The starting design is a nanobody whose three CDR loops all reach the target, a DUF4157 domain-containing protein from Candidatus Jorgensenbacteria. Every structure and every change in binding here comes from computation, not measurement.

Target: MGSRNMKKIAFVLNLPWSLAGLFYSLLMLPRNIKTDKLQFVMVLRVRRLWINEVVLRRRVRGFTLGNTILLSDVADNNTYDHEIVHVRQFMKEPFIFPLFYCFEFIKHGYQNSKYEKEAYQRTNE

Starting nanobody: DVQLVESGGGVVQPGGSLRLSCVASGYTDDPDYMGWYRQAPGKEREKVAHIRPSGSANYADSAKGRFTISRDESKNTVYLQMNSLRPEDTAAYYCRALDLLLYANYWGQGTLVTVSS

Predicted starting complex, target first:
Amino acid sequence: MGSRNMKKIAFVLNLPWSLAGLFYSLLMLPRNIKTDKLQFVMVLRVRRLWINEVVLRRRVRGFTLGNTILLSDVADNNTYDHEIVHVRQFMKEPFIFPLFYCFEFIKHGYQNSKYEKEAYQRTNE
Amino acid sequence: DVQLVESGGGVVQPGGSLRLSCVASGYTDDPDYMGWYRQAPGKEREKVAHIRPSGSANYADSAKGRFTISRDESKNTVYLQMNSLRPEDTAAYYCRALDLLLYANYWGQGTLVTVSS
Repeated sequence: MGSRNMKKIAFVLNLPWSLAGLFYSLLMLPRNIKTDKLQFVMVLRVRRLWINEVVLRRRVRGFTLGNTILLSDVADNNTYDHEIVHVRQFMKEPFIFPLFYCFEFIKHGYQNSKYEKEAYQRTNE
Repeated sequence: DVQLVESGGGVVQPGGSLRLSCVASGYTDDPDYMGWYRQAPGKEREKVAHIRPSGSANYADSAKGRFTISRDESKNTVYLQMNSLRPEDTAAYYCRALDLLLYANYWGQGTLVTVSS
């Protein structure tokens, strides 16, 4: 099975989360939507990720749910590169990844989460 | 299987230009990134730039404004146009292809760039 077919299957399995990300973005008034079929992502730009910022009580530049990436006004190329790592993490454990992420976050927190450490590492490589 | 072959390195005076080429073969799918890295003597390898399948690019601070990464229309070749070269740009330059999902990480053999009077 070719790598493209595996990516298509993972994309389909993540559709419930990817659509949740799309609808979530509607609460924050998205200004732009673009899809990248070659990277299997849908990118939505919002002015601020204000819901995330209220919940986390810090500035948030980007957010990923399934194969959907949300980027704020202050996101840059490094922000996108960080979020694409999360998309690939979602694709490695299609549909069920949020459970693994939440468990890791609860146990170790954001800064020590292996998923966040990987995303920062890959962005800086 | 997948092979990356760099070319275009050489010796150039400060302020000069070089264009590096990386020819990719053996791909069945587009990788998440293709890019250029460099390693100066005694230093760790560092990213110079990468390009996504869409054609958009991300540059290291040291490369912004002087270097341009691009792809040909066939997407088999990735270029690094290096302008306003400085002695600190002297390094071995490596082409990289990376697929984050498969952790398929491919490197070329490197091409030497020397910027010297």

Numbering runs sequentially along each chain, not by an antibody scheme. In CDR1, Asp29 hydrogen-bonds near the target's N-terminus and Asp32 forms a salt bridge with target Arg88. CDR2 makes polar contacts around target Asn77 and Asp81. In CDR3, Leu100 to Leu102 rest against target helices, while Tyr103 hydrogen-bonds to target Lys92 and Glu118. Each step makes substitutions in the running best, initially this nanobody.

Up, down, or flat: predicted binding after p.Pro53Met + p.Leu101Val + p.Tyr103Trp? Down, sharply. Pro53 lay against target Leu38 and Gln39, and Leu101 against target Met6, Lys7, Met91 and Lys92. Valine has less reach than leucine, and tryptophan lacks Tyr103's hydroxyl, but the variant cannot be placed reliably and no single substitution can be blamed.

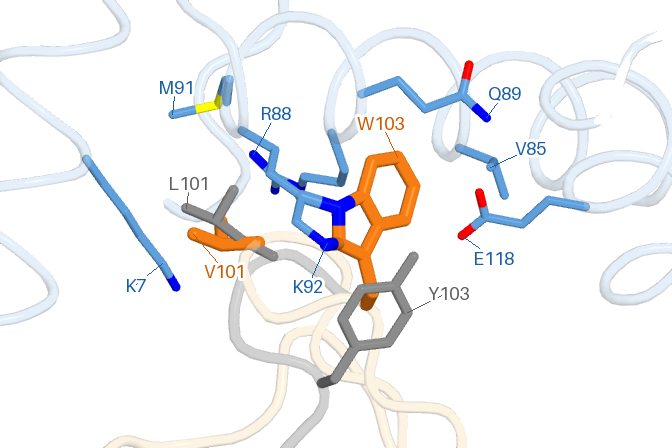
Positions of p.Tyr103Trp + p.Leu101Val near target Lys7, Met91, Lys92 and Glu118, with old side chains gray, new ones orange and target residues blue. Dashes in these pictures mark polar contacts in a single prediction; a bond that most other predictions lack is treated as absent in the text.

How should p.Ala57Thr + p.Asn58Ile rank against the running best in predicted binding? Above it, so both are carried forward. These CDR2 positions give up hydrogen bonds to target Asn77, Asn78 and Asp81, and Ile58 only grazes target Glu125. The local contacts do not explain the gain. It may come from a shift in pose, which settles binder Tyr27 against target Gly2 and Ser3, and binder Asp32 against target Arg88.

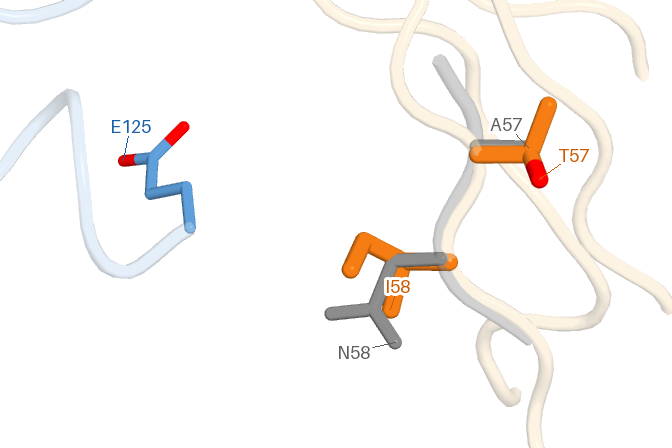
The p.Asn58Ile + p.Ala57Thr site with target Glu125, the old binder laid onto the new pose.

Is binding predicted to be better after p.Asp32Asn, or not? Not: it is far worse, with no dependable pose. Asparagine is about the size of aspartate but neutral, so it cannot keep the salt bridge to target Arg88. This lone substitution suggests that the charge itself matters.

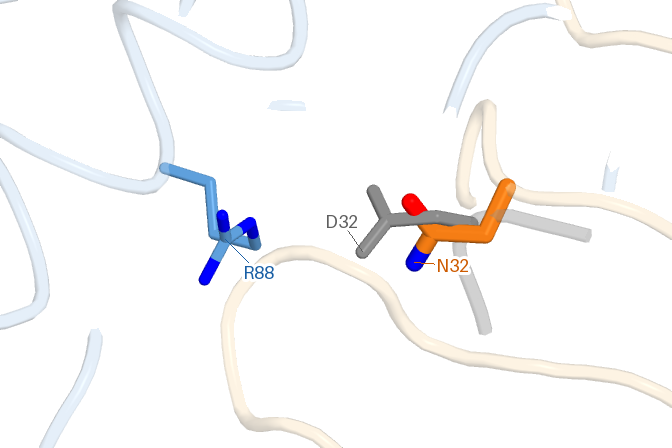
A close view of p.Asp32Asn with target Arg88.

Evaluate p.Tyr103His: a better, worse or equivalent binder in prediction? Better, and it becomes the running best. Since the pose shifted, Tyr103 has merely leaned on target Lys92. The smaller histidine hydrogen-bonds to target Glu118, plausibly a better match for this charged patch. Binder Asp29 also regains hydrogen bonds to the backbone of target Ser3 and Arg4.

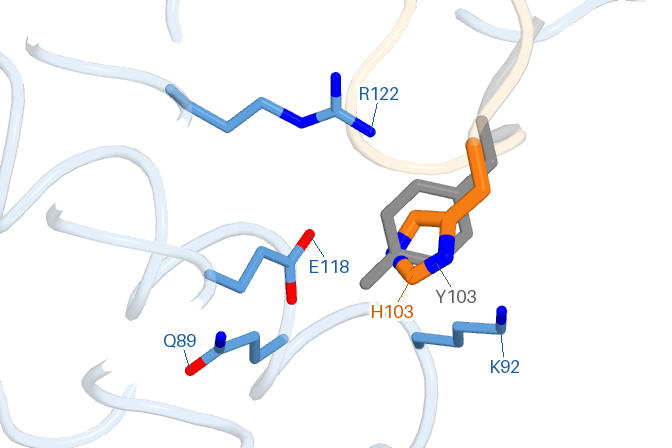
The p.Tyr103His site among target Gln89, Lys92, Glu118 and Arg122.

Does modelled binding go up, down, or stay flat after p.Asp30Gly + p.Pro53Asn + p.Ser56Asn? Far down. Glycine removes Asp30's salt bridges to target Arg4 and Lys7. Asn53 loses proline's contact with target Ile84 and its backbone hydrogen bond to target Gln39. Asn56 hydrogen-bonds to target Asn78 instead of Asn77, an exchange that seems unable to cover those losses.

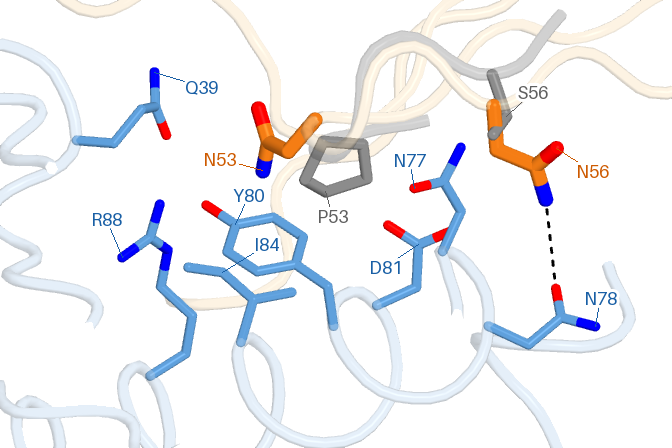
Positions of p.Pro53Asn + p.Ser56Asn near target Gln39, Asn77, Asn78 and Ile84.

Where is p.Arg52His + p.Ser56Gln + p.His103Gln expected to rank against the running best? Below it. Arg52 spanned from target Asn78 to the backbone of Thr123; the shorter histidine bonds to target Asp81 instead. Gln56 finds new polar partners in target Asn78 and Asp81, but Gln103 drops the bond to target Glu118. The cost could lie in either loop.

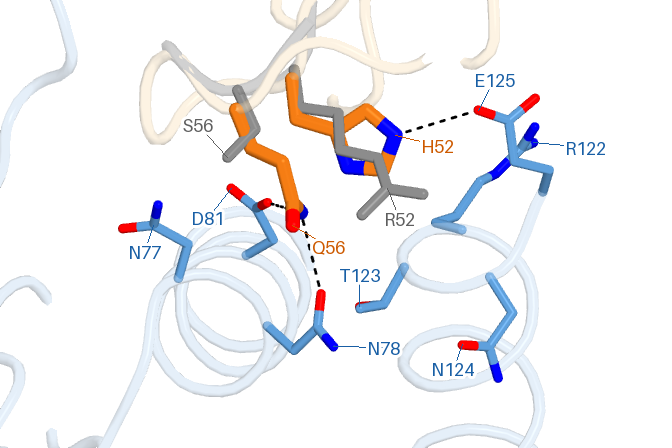
The p.Arg52His + p.Ser56Gln site with target Asn77, Asn78, Asp81 and Thr123.

Is computed binding better after p.Pro53Leu + p.Leu101Val, or not? No, much worse, and the pose becomes uncertain. Proline's ring may hold CDR2 in shape against target Gln39 and Ile84, while valine may be too short to span target Met6 and Met91. Staying hydrophobic is evidently not enough, though the two effects cannot be separated.

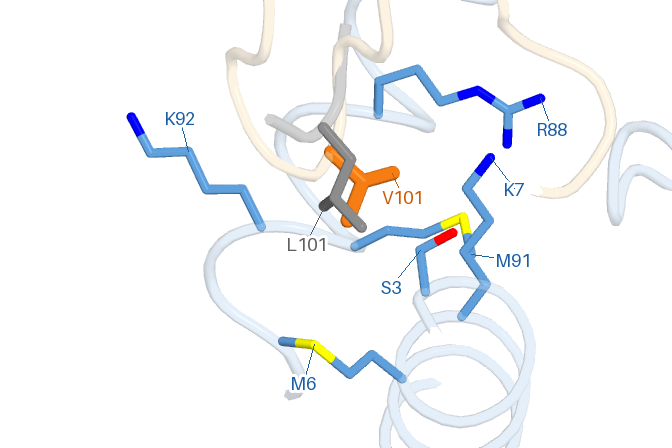
A close view of p.Leu101Val with target Met6, Lys7, Met91 and Lys92.

Judge p.Thr28Asp + p.Leu98Thr: a better, worse or equivalent predicted binder? About equivalent, so neither is kept. Thr28 hardly met target Ser3, whereas aspartate hydrogen-bonds to the backbone of target Ser3 and Arg4. However, binder Tyr27 and Asp29 lose their bonds to that serine, and Thr98 gives up most of leucine's contact with target Arg122. Gains and losses appear to cancel.

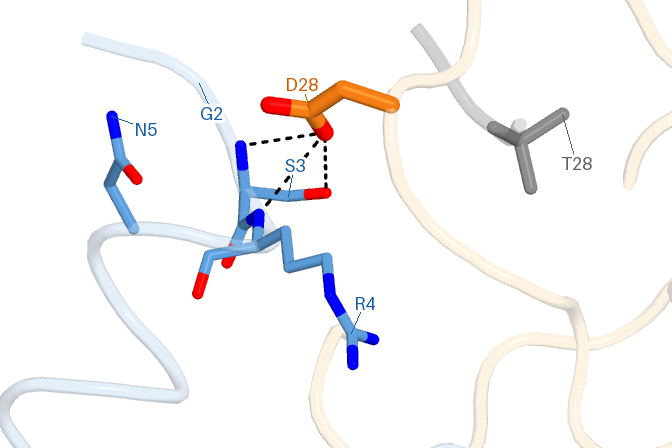
The p.Thr28Asp site with target Gly2 to Asn5, the old binder laid onto the new pose.

Up, down, or flat: expected binding after p.Asp32Val + p.Ser54Arg? Steeply down, with no trustworthy placement. Valine cannot replace Asp32's salt bridges, which now reach target Lys7 as well as Arg88. Little Ser54 sat against target Asn77 and Tyr80 and hydrogen-bonded to Asp81, so arginine may also be too bulky there.

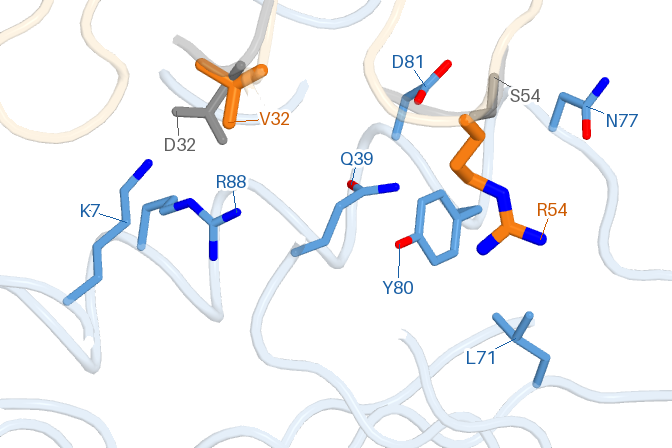
Positions of p.Ser54Arg + p.Asp32Val near target Lys7, Tyr80, Asp81 and Arg88, the variant laid onto the earlier design's pose.

How should p.Thr28Asp alone rank against the running best in modelled binding? Roughly level, and it is set aside. Asp28 again bonds to the backbone of target Ser3 and Arg4, while binder Tyr27 and Asp29 again let go of that serine. The neighbouring aspartates may be competing for one site.

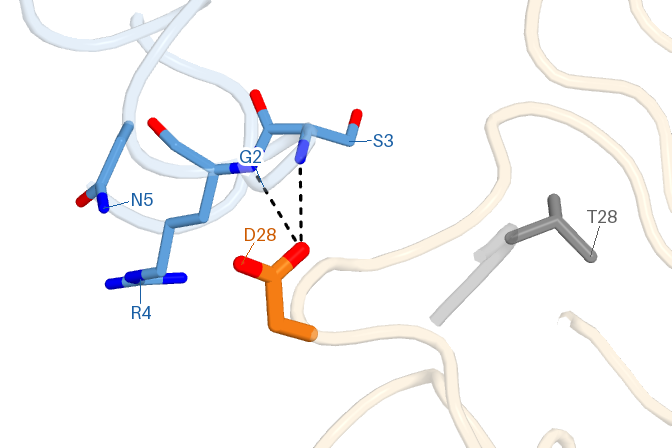
A close view of p.Thr28Asp with target Gly2 to Asn5, the old binder laid onto the new pose.

Is predicted binding better after p.Asp99Trp + p.Leu100Gln + p.Leu101Trp, or not? It is far worse, and no convincing pose emerges. Asp99 hydrogen-bonded to target Ser3, Leu100 nestled against target Val85, Arg88 and Arg122, and Leu101 reached target Met6 and Met91. Leucines suit methionine and the greasy stems of basic side chains; large rings and a polar amide probably spoil that fit.

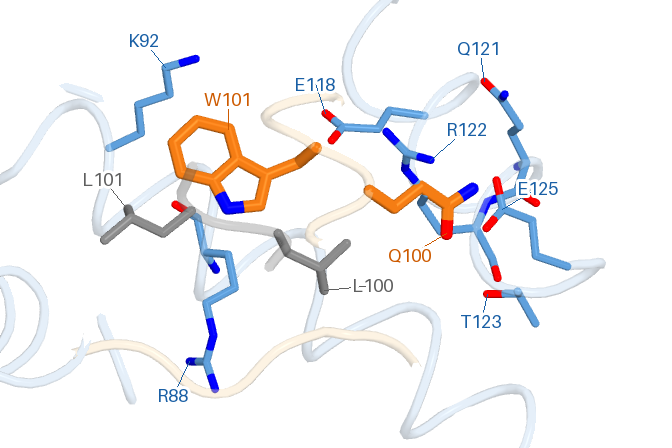
Positions of p.Leu101Trp + p.Leu100Gln near target Arg88, Lys92 and Arg122, the variant laid onto the earlier design's pose.

Evaluate p.Thr28Asp + p.Asp32Gly: better, worse or equivalent as a modelled binder? Worse, by a wide margin. Asp28 touches target Arg4, but Gly32 makes no lasting contact, leaving target Lys7 and Arg88 without this acidic partner. Because p.Thr28Asp alone changes little, the loss of Asp32 is the likely cause.

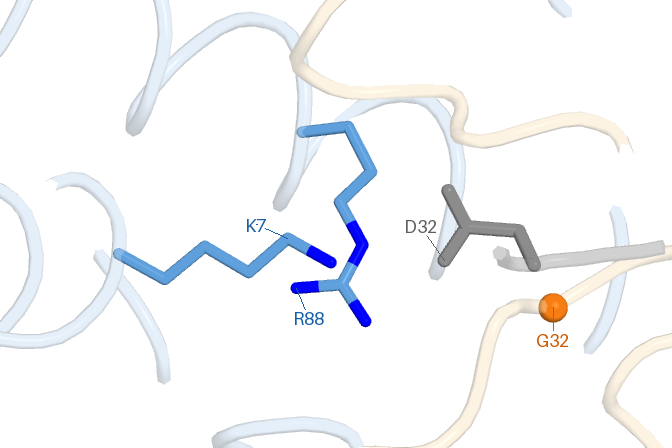
The p.Asp32Gly site with target Lys7 and Arg88.

Up, down, or flat: computed binding after p.Asp32Trp + p.Arg52Lys + p.His103Glu? Heavily down. In a shifted pose, Trp32 lies against target Asp81, Ile84, Val85 and Arg122 but forms no salt bridge. Lys52 loses the bond to target Asn78, and Glu103 swaps target Glu118 for a salt bridge with Lys92. The blame may be shared, but the result fits the other replacements of Asp32.

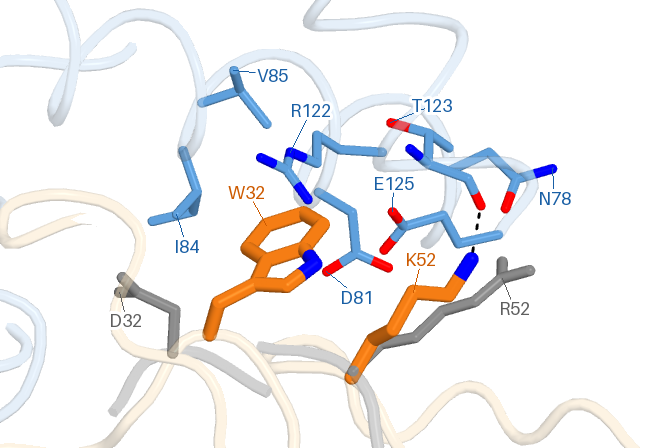
Positions of p.Arg52Lys + p.Asp32Trp near target Asn78, Asp81, Ile84 and Arg122.

How should p.Thr28Asp + p.Asp29Ser + p.Tyr33Ser rank against the running best in predicted binding? Above it, and all three are kept. Asp28 now hydrogen-bonds along the target backbone from Gly2 to Asn5, at the start of a helix, where exposed amide groups welcome a carboxylate. Ser29 withdraws from that site, Ser33 gives up tyrosine's bond to the backbone of target Arg122, and binder Arg52 gains a salt bridge with target Asp81. Since p.Thr28Asp alone is flat, at least one serine seems needed; Ser29 may leave the helix end free for Asp28.

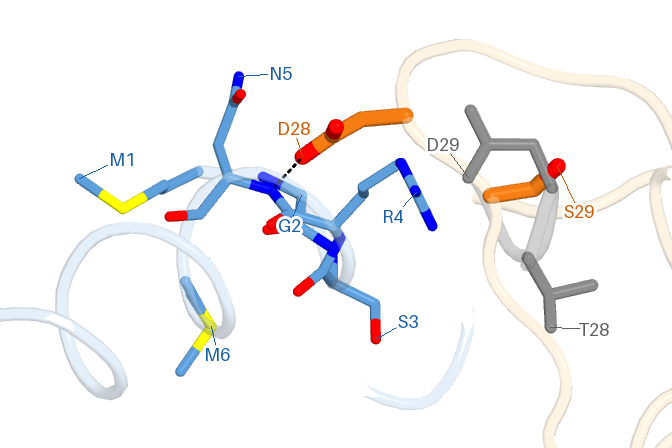
The p.Thr28Asp + p.Asp29Ser site with target Met1 to Met6, the old binder laid onto the new pose.

Is binding expected to be better after p.Asp28Tyr, or not? No, far worse. Tyrosine simply rests on target Ser3, without the hydrogen bonds, and binder Asp32 loses its salt bridge to target Lys7. In this version of CDR1, Asp28 appears to anchor the loop.

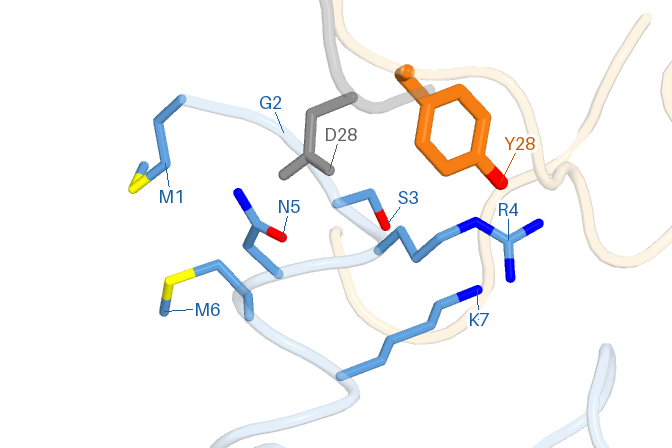
A close view of p.Asp28Tyr with target Met1 to Lys7.

The best design overall carries p.Thr28Asp + p.Asp29Ser + p.Tyr33Ser + p.Ala57Thr + p.Asn58Ile + p.Tyr103His. It is predicted to bind far better than the start, with a confidently modelled interface.

Final nanobody: DVQLVESGGGVVQPGGSLRLSCVASGYDSDPDSMGWYRQAPGKEREKVAHIRPSGSTIYADSAKGRFTISRDESKNTVYLQMNSLRPEDTAAYYCRALDLLLHANYWGQGTLVTVSS

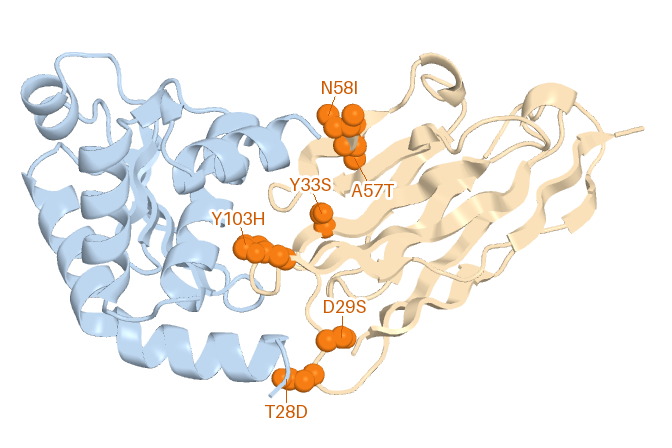
The whole final complex, with the target pale blue, the binder pale orange and side chains that differ from the start as orange spheres.

For this target, the predictions favor an acidic CDR1: Asp28 capping the target's first helix, with serine beside it at 29, Asp30 facing target Arg4 and Lys7, and Asp32 pairing with target Lys7 and Arg88. In CDR3 they favor leucines at 100 and 101, against target Val85, Met6 and Met91, and histidine over tyrosine at 103 to meet target Glu118. In CDR2 they support a long, basic Arg52 and a small, polar Ser54 at target Asp81, with Pro53 against target Ile84, while positions 57 and 58 need not hydrogen-bond to the target. The clearest things to avoid are removing the charge at 32 and putting tyrosine at 28. Replacing Pro53 or Leu101 also looks costly, though those substitutions were only tried in combination.